# An antibody Fv against a helix and loop of polynucleotide kinase

This site on polynucleotide kinase from Chelatococcaceae posed a problem of mixed chemistry. A helix displaying alanines, histidines and charged side chains ran into a loop where acids and bases lay among leucines and a proline. A binder had to cover the small nonpolar patches while offering partners to the polar groups it took away from water.

The target sequence was: MRRRQWIGVDLDGTLAHFDEWRGVEHIGEPVGPMVERVRRWLAEDRLVKIFTARASVDEPLRGEIIAHIHAWLERQDLPRLEVTCVKDLWMRELWDDRAVQVIPNTGVSVADELEAERLARTGKP

The starting Fv, comprising heavy and light variable domains, was: VH: EVQLVQSGAEVKKPGESLKISCKGSGYNFTSIFLGWVRQMPGKGLEWMGYIETSSGRTRYSEKFKVQVTISADKSISTAYLQWSSLKASDTAMYYCARAGFIVSPDDTSDVWGQGTLVTVSS VL: DIVMTQTPLSLSVTPGQPASISCRSSQSLVYGDDNSALHWYLQKPGQSPQLLIYEASNRASGVPDRFSGSGSGTDFTLKISRVEAEDVGVYYCMQGFRYPPTFGQGTKVEIK

Folding the sequences together gives this model.
């Protein structure tokens, strides 16, 4: 079976402004640049899924949470997007304010690598 | 289980105001979206708009945006559809329903009221 | 708004015979892996609409297996393998992909 690769986008802190938990019914104001990025991906026929811990609960609460997320998306003039809390083999990339990017097979973060390069440019032994 | 019970049929004259109701029971009323659907005599179904019961936030389809007001009173688990001045063309059956159906394998979220017939005639 | 077009608009069927209803959308309804935000409702005489099929092919709770849905993108089909007297009414497709949700014109199914 051929599956499409998808872009995972976190909701709270990435697609929507987040400062504190205010219940399952509340989702913050849109983060404009991120919403526009998602809109461009959809126009390019890219598969986008909302990847959020909000969806990690059992029914019937899960369905209610997803309905709130979909209503929030439609207020941004976005279509319905699949909502998941499960990473699978077809997640190509993840956009998340709490993610640390790791250089493959090294255990080194991109941030660590950039800092090492900066220190090397300053000539410090 | 979730149930939606609507107010009874109405016979009105053009220019009169009207507020019909949809009372929910079962799951937490404040955690649902509740939509209104119009069906004119002998015609199909038309989406009018919804209310997010937790916040009172509404969204209308463009056709109905000026013609009706959708509201809710979560203290009594009731949503409302109202007109400030009815027209003969408002004669129709009006349904409330849980809005924003994202279907799951065990979708029991499809709940409709029994309908409220509104007749507006001179 | 996304336009939903049903064919036929009326269908008269001998009990026990199959029935097929087509629904076409003015734009693709795909929003995930082969998921289409297309739903089918049945409105029996004198009753409220009730969900029959969701996401193009999934039967709602309590719906007999003689009902099946298929299709993806813009072209969808509802099939009834053997029509029974209780199946009379008007069938509607509805898209839930973009606001506002929109319905097809309806297909009236009658027993001949």
């Amino acid at each position: 079976m051929r599956r499409r690769q998808w872009i995972g986008v976190d909701l709270d802190g990435t697609l929507a402004h987040f400062d504190e938990w205010r219940g399952v019914e509340h989702i913050g104001e849109p983060v404009g640049p991120m919403v526009e990025r998602v809109r461009r991906w959809l126009a390019e026929d890219r598969l986008v899924k909302i990847f959020t811990a909000r969806a990690s609960v059992d029914e019937p609460l899960r369905g209610e949470i997803i309905a709130h997320i979909h209503a929030w998306l439609e207020r941004q003039d976005l279509p319905r997007l699949e909502v998941t809390c499960v990473k699978d083999l077809w997640m190509r990339e993840l956009w998340d304010d709490r993610a640390v990017q790791v250089i493959p097979n090294t255990g080194v973060s991109v941030a660590d690598e950039l800092e090492a390069e900066r220190l090397a440019r300053t000539g410090k032994p | 289980e979730v149930q939606l019970v609507q107010s009874g049929a109405e016979v009105k004259k053009p220019g009169e105001s009207l507020k019909i109701s949809c009372k929910g029971s079962g799951y937490n009323f404040t955690s649902i979206f509740l939509g209104w659907v119009r069906q004119m005599p002998g015609k199909g179904l038309e989406w009018m708009g919804y209310i997010e019961t937790s916040s009172g936030r509404t969204r209308y389809s463009e056709k109905f945006k000026v013609q009706v007001t959708i509201s809710a009173d979560k203290s009594i688990s009731t949503a409302y559809l109202q007109w400030s001045s009815l027209k003969a063309s408002d004669t129709a059956m009006y349904y409330c329903a849980r809005a924003g159906f994202i279907v799951s394998p065990d979708d029991t979220s499809d709940v409709w009221g029994q309908g409220t017939l509104v007749t507006v005639s001179s | 708004d996304i336009v939903m077009t049903q064919t036929p608009l009326s269908l008269s069927v001998t009990p026990g015979q199959p029935a097929s209803i087509s629904c076409r959308s003015s734009q693709s309804l795909v929003y995930g892996d082969d998921n289409s935000a297309l739903h089918w409702y049945l409105q029996k005489p004198g009753q409220s609409p009730q969900l029959l099929i969701y996401e193009a092919s999934n039967r709602a709770s309590g719906v007999p297996d003689r009902f099946s849905g298929s299709g993806s993108g813009t072209d969808f089909t509802l099939k009834i393998s053997r029509v029974e007297a209780e199946d009379v009414g008007v069938y509607y497709c509805m898209q839930g992909f973009r606001y506002p949700p929109t319905f097809g014109q309806g297909t009236k199914v009658e027993i001949k």

All structures and binding effects here were computed, not measured. Residues are numbered sequentially along each chain, without an antibody numbering scheme. Each trial was made on, and compared with, the parent sequence, meaning the best design up to that point.

## The two CDR3 loops

The first trial, light F97→Y in CDR3, gave higher predicted affinity than the starting Fv. The phenylalanine had rested against target P79 while its backbone hydrogen-bonded to the backbone of target R80, and tyrosine preserved both interactions. The added hydroxyl may have suited the polar surroundings, but it found no new target partner that would explain the gain. The swap was carried forward.

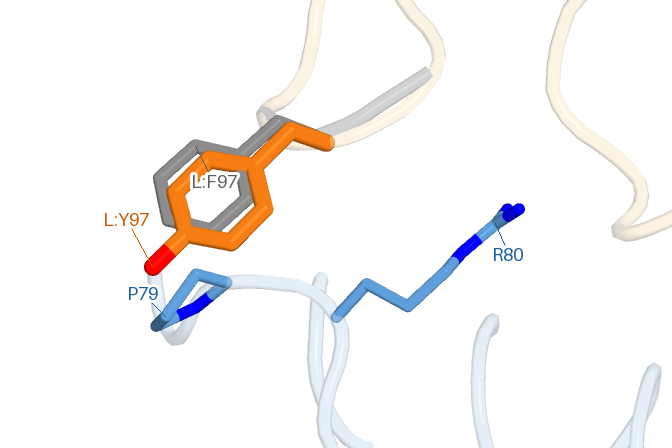
Light F97→Y is shown with the old side chain in gray, the new one in orange, and target P79 and R80 in blue. Here and below, any dashes link polar atoms that lie close in one sampled model; a bond that most other predictions lack is treated as absent in the text.

With heavy S104→P in CDR3, predicted affinity fell. The serine had made no lasting contact, whereas proline lay against target R80, and heavy I102 now reached target A67. Across the interface, however, light D33 lost a backbone hydrogen bond to target E82. The extra packing may have come at the expense of the light chain's fit. Serine stayed.

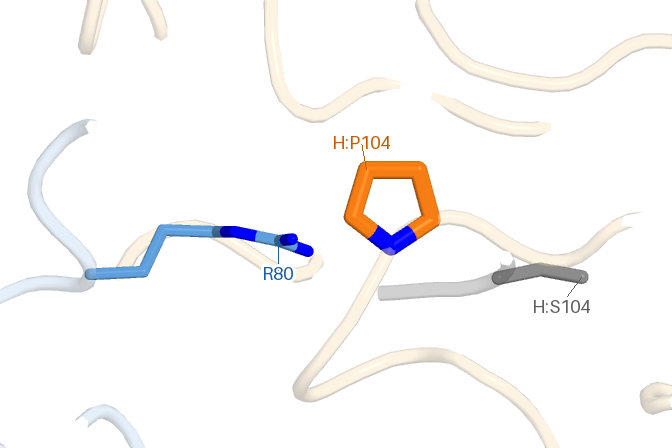
Heavy S104→P is shown beside target R80.

## Light CDR1 and its neighbors

Light G32→E in CDR1 greatly reduced predicted binding. The glycine had only grazed target L47, K49 and E82, and with glutamate the Fv could not be placed reliably on the target. A carboxylate might have paired with the lysine, but it would also have approached another acid, in a spot that probably had little room for a side chain. The parent sequence was unchanged.

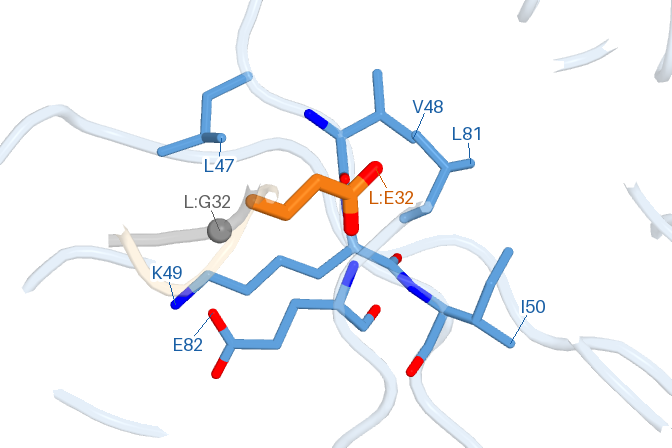
Light G32→E is overlaid on the parent's pose, near target L47, K49 and E82.

The computed effect of light V30→R, in the same loop, was favorable. Valine had had no persistent partner, while arginine came close to target R4. Two positive charges would ordinarily repel, so this contact did not account for the improvement. Light R30 joined light Y97 in the parent sequence.

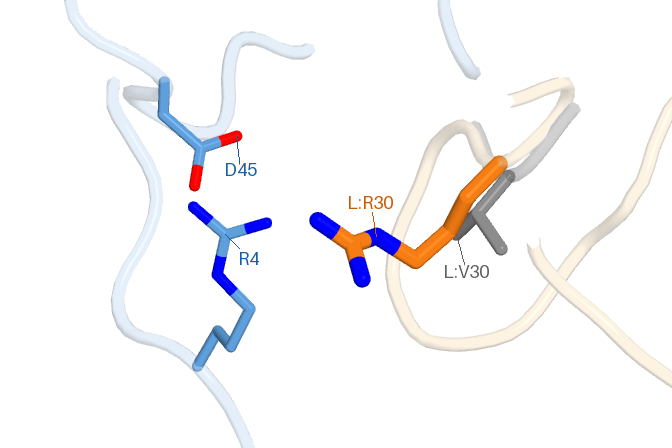
Light V30→R is shown with target R4 and D45.

The light R30→Y variant had far lower predicted affinity than this new parent. Tyrosine replaced the like-charge encounter with packing against target R4, a reasonable exchange locally, but the backbone hydrogen bond between light D33 and target E82 disappeared. Accommodating the ring may have shifted the rest of CDR1, and arginine was retained.

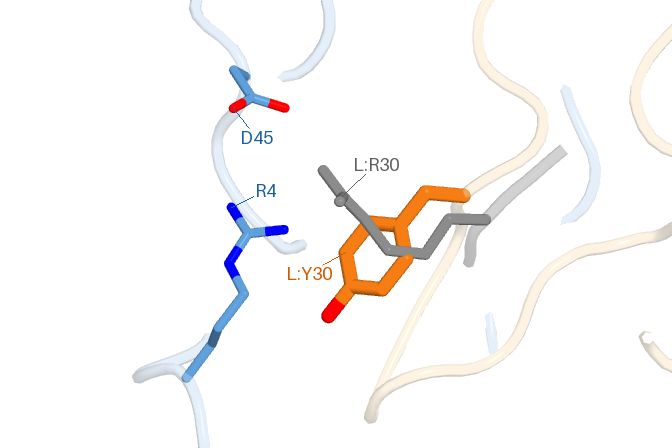
Light R30→Y is shown with target R4 and D45.

With light R30→W in CDR1 and light R98→F in CDR3 together, modelled affinity fell steeply. In the parent sequence, light R30 lay near target R4, while light R98 hydrogen-bonded to the backbone of target D77 and leaned on target P79. The variant gave no trustworthy binding geometry. A phenylalanine side chain could not have supplied that hydrogen bond, but the loss could not be assigned to either swap alone. Neither was kept.

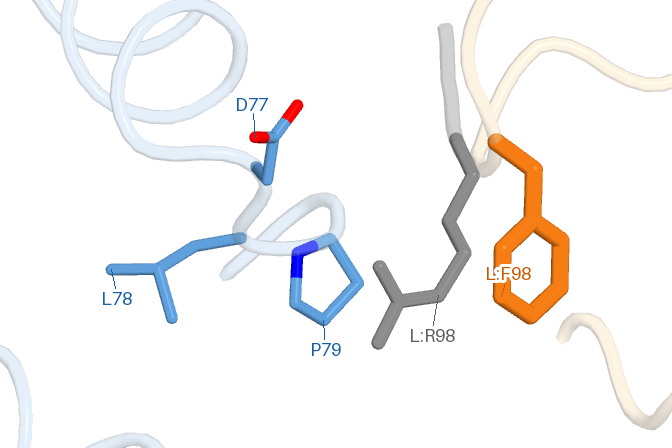
Light R98→F is overlaid on the parent's pose beside target D77, L78 and P79.

Heavy S104→P, tried again with light R30 now present, did essentially nothing to predicted binding. Where serine had lacked a steady partner, proline this time met G63 on the target helix, and light E55 lost a salt bridge to target R80. The gain and loss may have cancelled. The same swap had thus taken different positions in two nearly identical backgrounds, which argued against reading much into either. The parent kept its serine.

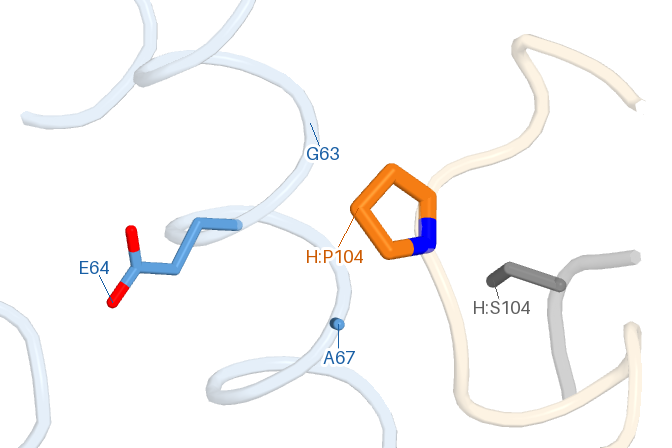
Heavy S104→P is shown near target G63, E64 and A67, with the parent overlaid on the variant's pose.

Back in CDR1, the predicted effect of light G32→S was strongly unfavorable. Glycine's glancing approach to target L47, K49 and E82 gave way to a complex too uncertain to interpret. Because serine is small and neutral, charge alone was unlikely to explain the earlier glutamate result. Tight space, or a backbone conformation readily available only to glycine, fitted both results. Glycine remained.

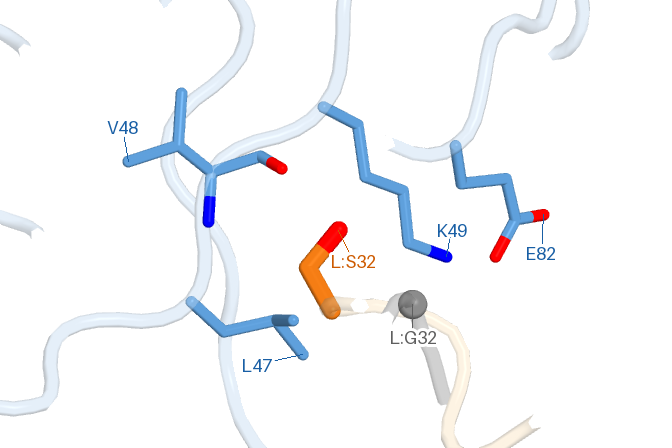
Light G32→S is overlaid on the parent's pose among target L47, V48, K49 and E82.

The neighboring swap, light Y31→E, gave much lower computed affinity and was dropped. The tyrosine had lain along target R80, L81 and E82, and no dependable arrangement emerged without it. Glutamate removed a broad, flat surface and would have brought a negative charge close to target E82. Either change could have contributed.

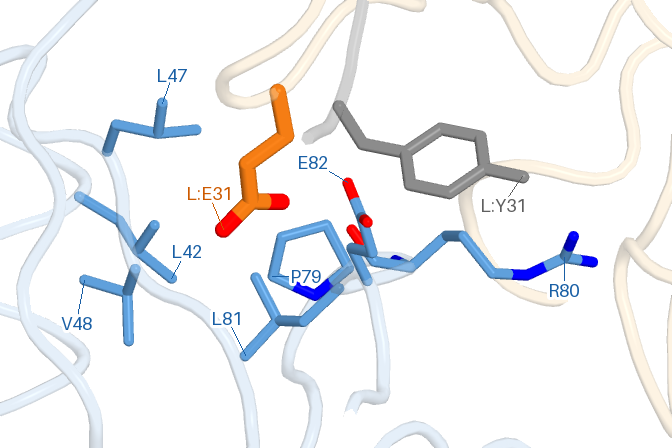
Light Y31→E is overlaid on the parent's pose, with nearby target residues including R80, L81 and E82.

With light Y31→N, predicted affinity also fell sharply. This variant formed a main-chain hydrogen bond with the backbone of target E82 but gave up the ring's packing along the loop. Salt bridges from heavy R59 to target D77 and from light E55 to target R80 were lost, although light D33 was relieved of its like-charge approach to target E82. Since a neutral replacement also fared badly, the aromatic surface was probably what mattered. Tyrosine was kept.

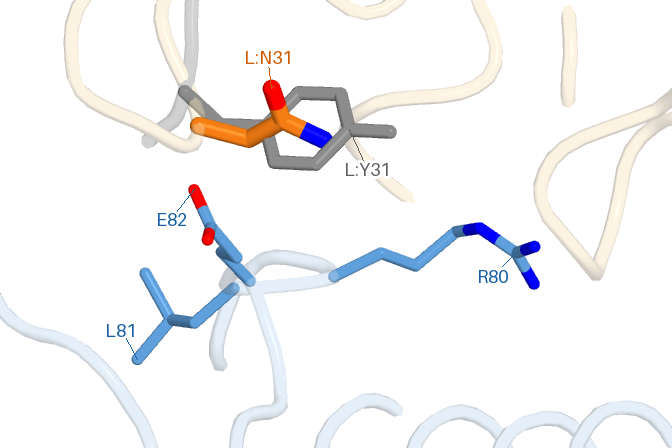
Light Y31→N is shown against target R80, L81 and E82.

## The target helix and the loop that follows it

Heavy E52→L in CDR2 severely weakened predicted binding. The glutamate had formed a salt bridge with R75 on the target helix, and the leucine variant had no convincing placement. Heavy R57 also lay against that target arginine, so the acid plausibly helped two positive groups sit together. A hydrocarbon side chain could offer no such compensation, and the swap was discarded.

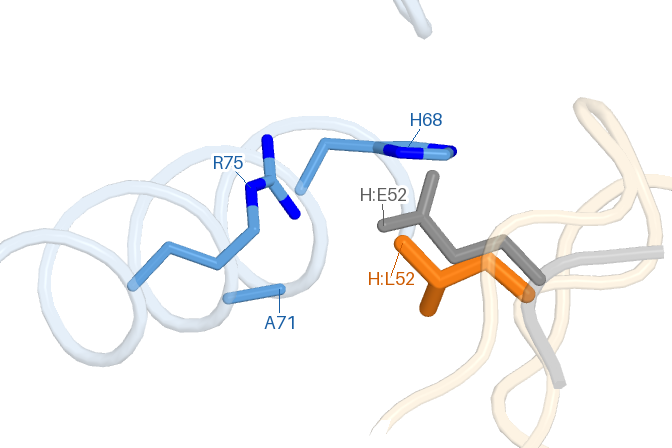
Heavy E52→L is overlaid on the parent's pose near target H68, A71 and R75.

The modelled effect of light G96→Y in CDR3 was highly unfavorable. Glycine had made a backbone hydrogen bond to target R80, which tyrosine exchanged for packing on the same residue. Heavy G100 gained a backbone hydrogen bond to that arginine and heavy F101 settled against it, while light Y31 lost its contact there. The salt bridge from heavy R59 to target D77 and the backbone hydrogen bond from light D33 to target E82 also went. The added bulk seemed to have rearranged the interface around target R80, with the new contacts failing to repay the old. Glycine stayed.

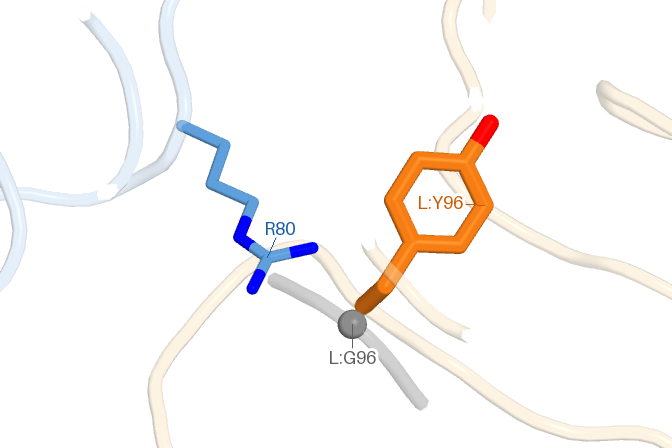
Light G96→Y is shown beside target R80.

The heavy F33→H variant, in CDR1, had lower predicted affinity than the parent sequence. Phenylalanine had covered target A67, H68 and A71, about a turn of helix, whereas histidine touched only target A71. Alanine methyl groups offer a polar ring no hydrogen bonds, so the larger, more hydrophobic phenyl ring was probably the better match. It was retained.

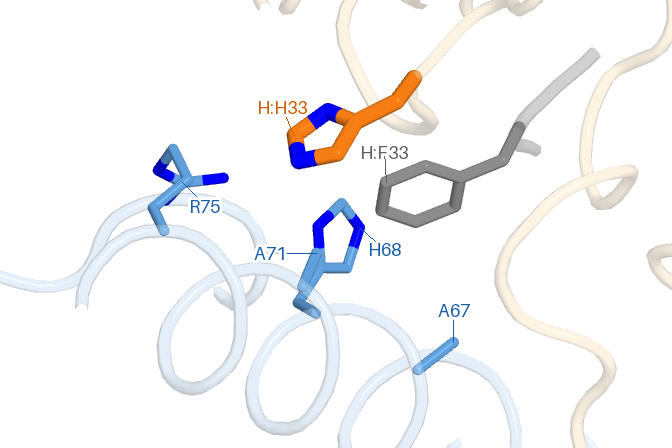
Heavy F33→H is shown with target A67, H68, A71 and R75.

## The CDR loops around the site

With light D33→P in CDR1, computed affinity dropped a long way. The aspartate had formed salt bridges with target R3 and K49 and a backbone hydrogen bond to target E82, despite lying near the negative charges of target E82 and D88. The proline variant's position on the target was unresolved. Proline removes both the charge and the backbone NH and also constrains the loop, and this trial could not separate those effects. Aspartate remained.

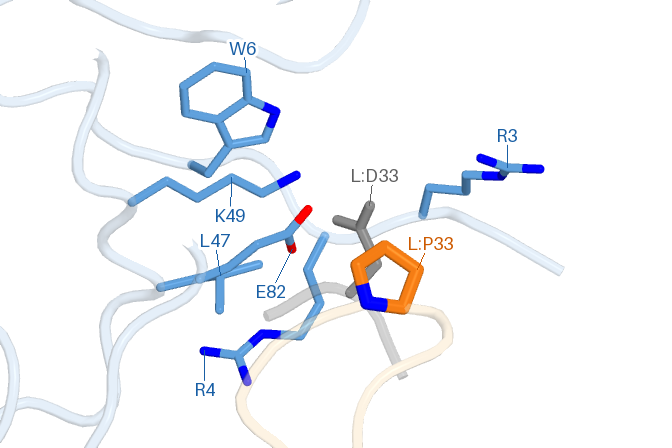
Light D33→P is shown among target residues including R3, K49 and E82.

Combining heavy S104→P with light R98→Y, one swap in each CDR3, greatly reduced predicted binding. The serine had had no stable contact, while the arginine had engaged the backbone of target D77 and the ring of target P79. No reliable model of the new contacts emerged. Because the proline alone had been roughly neutral on this parent, suspicion fell on the replacement of light R98, although an interaction between the swaps remained possible. Neither was carried forward.

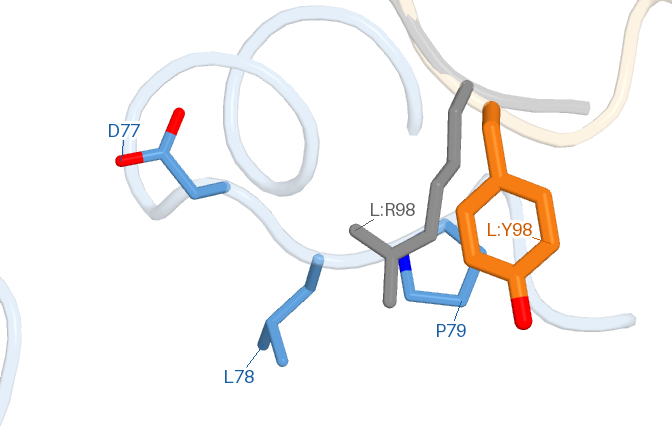
Light R98→Y is shown with target D77, L78 and P79.

The predicted effect of light G32→Y in CDR1 was strongly unfavorable. A large ring replaced the glycine that had brushed target L47, K49 and E82, and the complex could not be modelled with confidence. Acidic, small polar and aromatic replacements had now all behaved alike, supporting the inference that this position needed glycine's size or backbone freedom. The parent sequence stood.

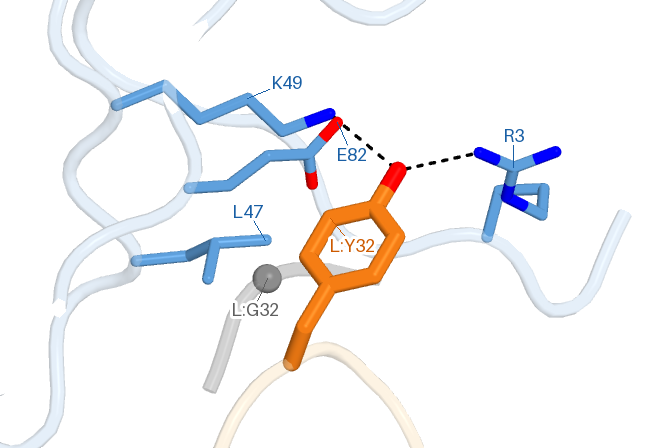
Light G32→Y is shown near target R3, L47, K49 and E82.

The variant pairing heavy S54→G in CDR2 with light Y99→W in CDR3 had higher predicted affinity than the parent sequence. Glycine gave up the serine's contact with target E25, tryptophan lay against target E74 as tyrosine had, and heavy V103 gained packing on target A67. The broader indole may have covered the glutamate's aliphatic stem better, or glycine may have let the heavy chain settle differently. Neither swap was tested alone, so the credit belonged to the pair, and both were kept.

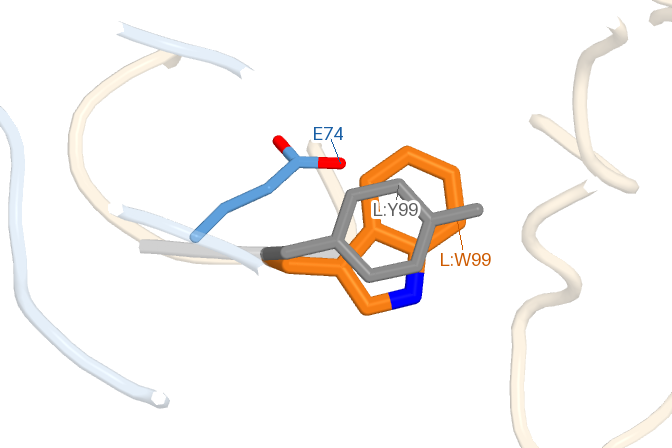
Light Y99→W is shown against target E74.

## The interface as a whole

The best design overall was: VH: EVQLVQSGAEVKKPGESLKISCKGSGYNFTSIFLGWVRQMPGKGLEWMGYIETGSGRTRYSEKFKVQVTISADKSISTAYLQWSSLKASDTAMYYCARAGFIVSPDDTSDVWGQGTLVTVSS VL: DIVMTQTPLSLSVTPGQPASISCRSSQSLRYGDDNSALHWYLQKPGQSPQLLIYEASNRASGVPDRFSGSGSGTDFTLKISRVEAEDVGVYYCMQGYRWPPTFGQGTKVEIK

It carried heavy S54→G together with light V30→R, F97→Y and Y99→W. Its predicted binding was far better than that of the starting Fv, although the interface was modelled with only moderate confidence.

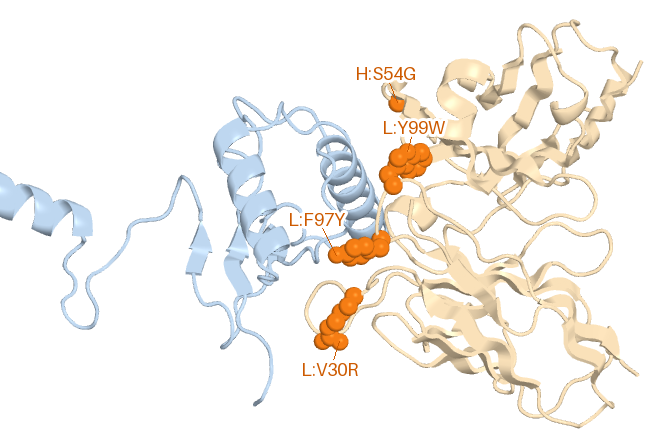
The whole final complex is shown with the target in pale blue, the binder in pale orange, and the side chains that differ from the start as orange spheres.

Along the target helix, the predictions favored aromatic cover bordered by complementary charge. Phenylalanine at heavy 33 spanned target A67, H68 and A71, and an acid at heavy 52 paired with target R75. Target E74 was met by heavy Y50, heavy R59 and light W99, the last favored in company with glycine at heavy 54. Heavy S31 hydrogen-bonded to target E64, and heavy CDR3 linked the helix to target R80. Of these, heavy S31, Y50 and R59 were never varied, so their roles rested on the model alone.

Along the target loop from P79 to E82, the predictions favored tyrosines at light 31 and 97, glycines at light 32 and 96, and intact backbone hydrogen bonds to target R80 and E82. They also favored aspartate at light 33, facing target R3 and K49. Arginine was preferred at light 30 for reasons the contacts did not reveal, and probably at light 98, where the evidence came from paired swaps.

The changes to avoid, by these predictions, were adding side chains at the two light-chain glycines, trading the packing rings for smaller polar groups, removing the salt-bridging acids, and putting aromatics in place of the two light-chain arginines. Proline at heavy 104 offered no advantage. New packing did not improve predicted binding in any trial where it came with the loss of a hydrogen bond or salt bridge elsewhere.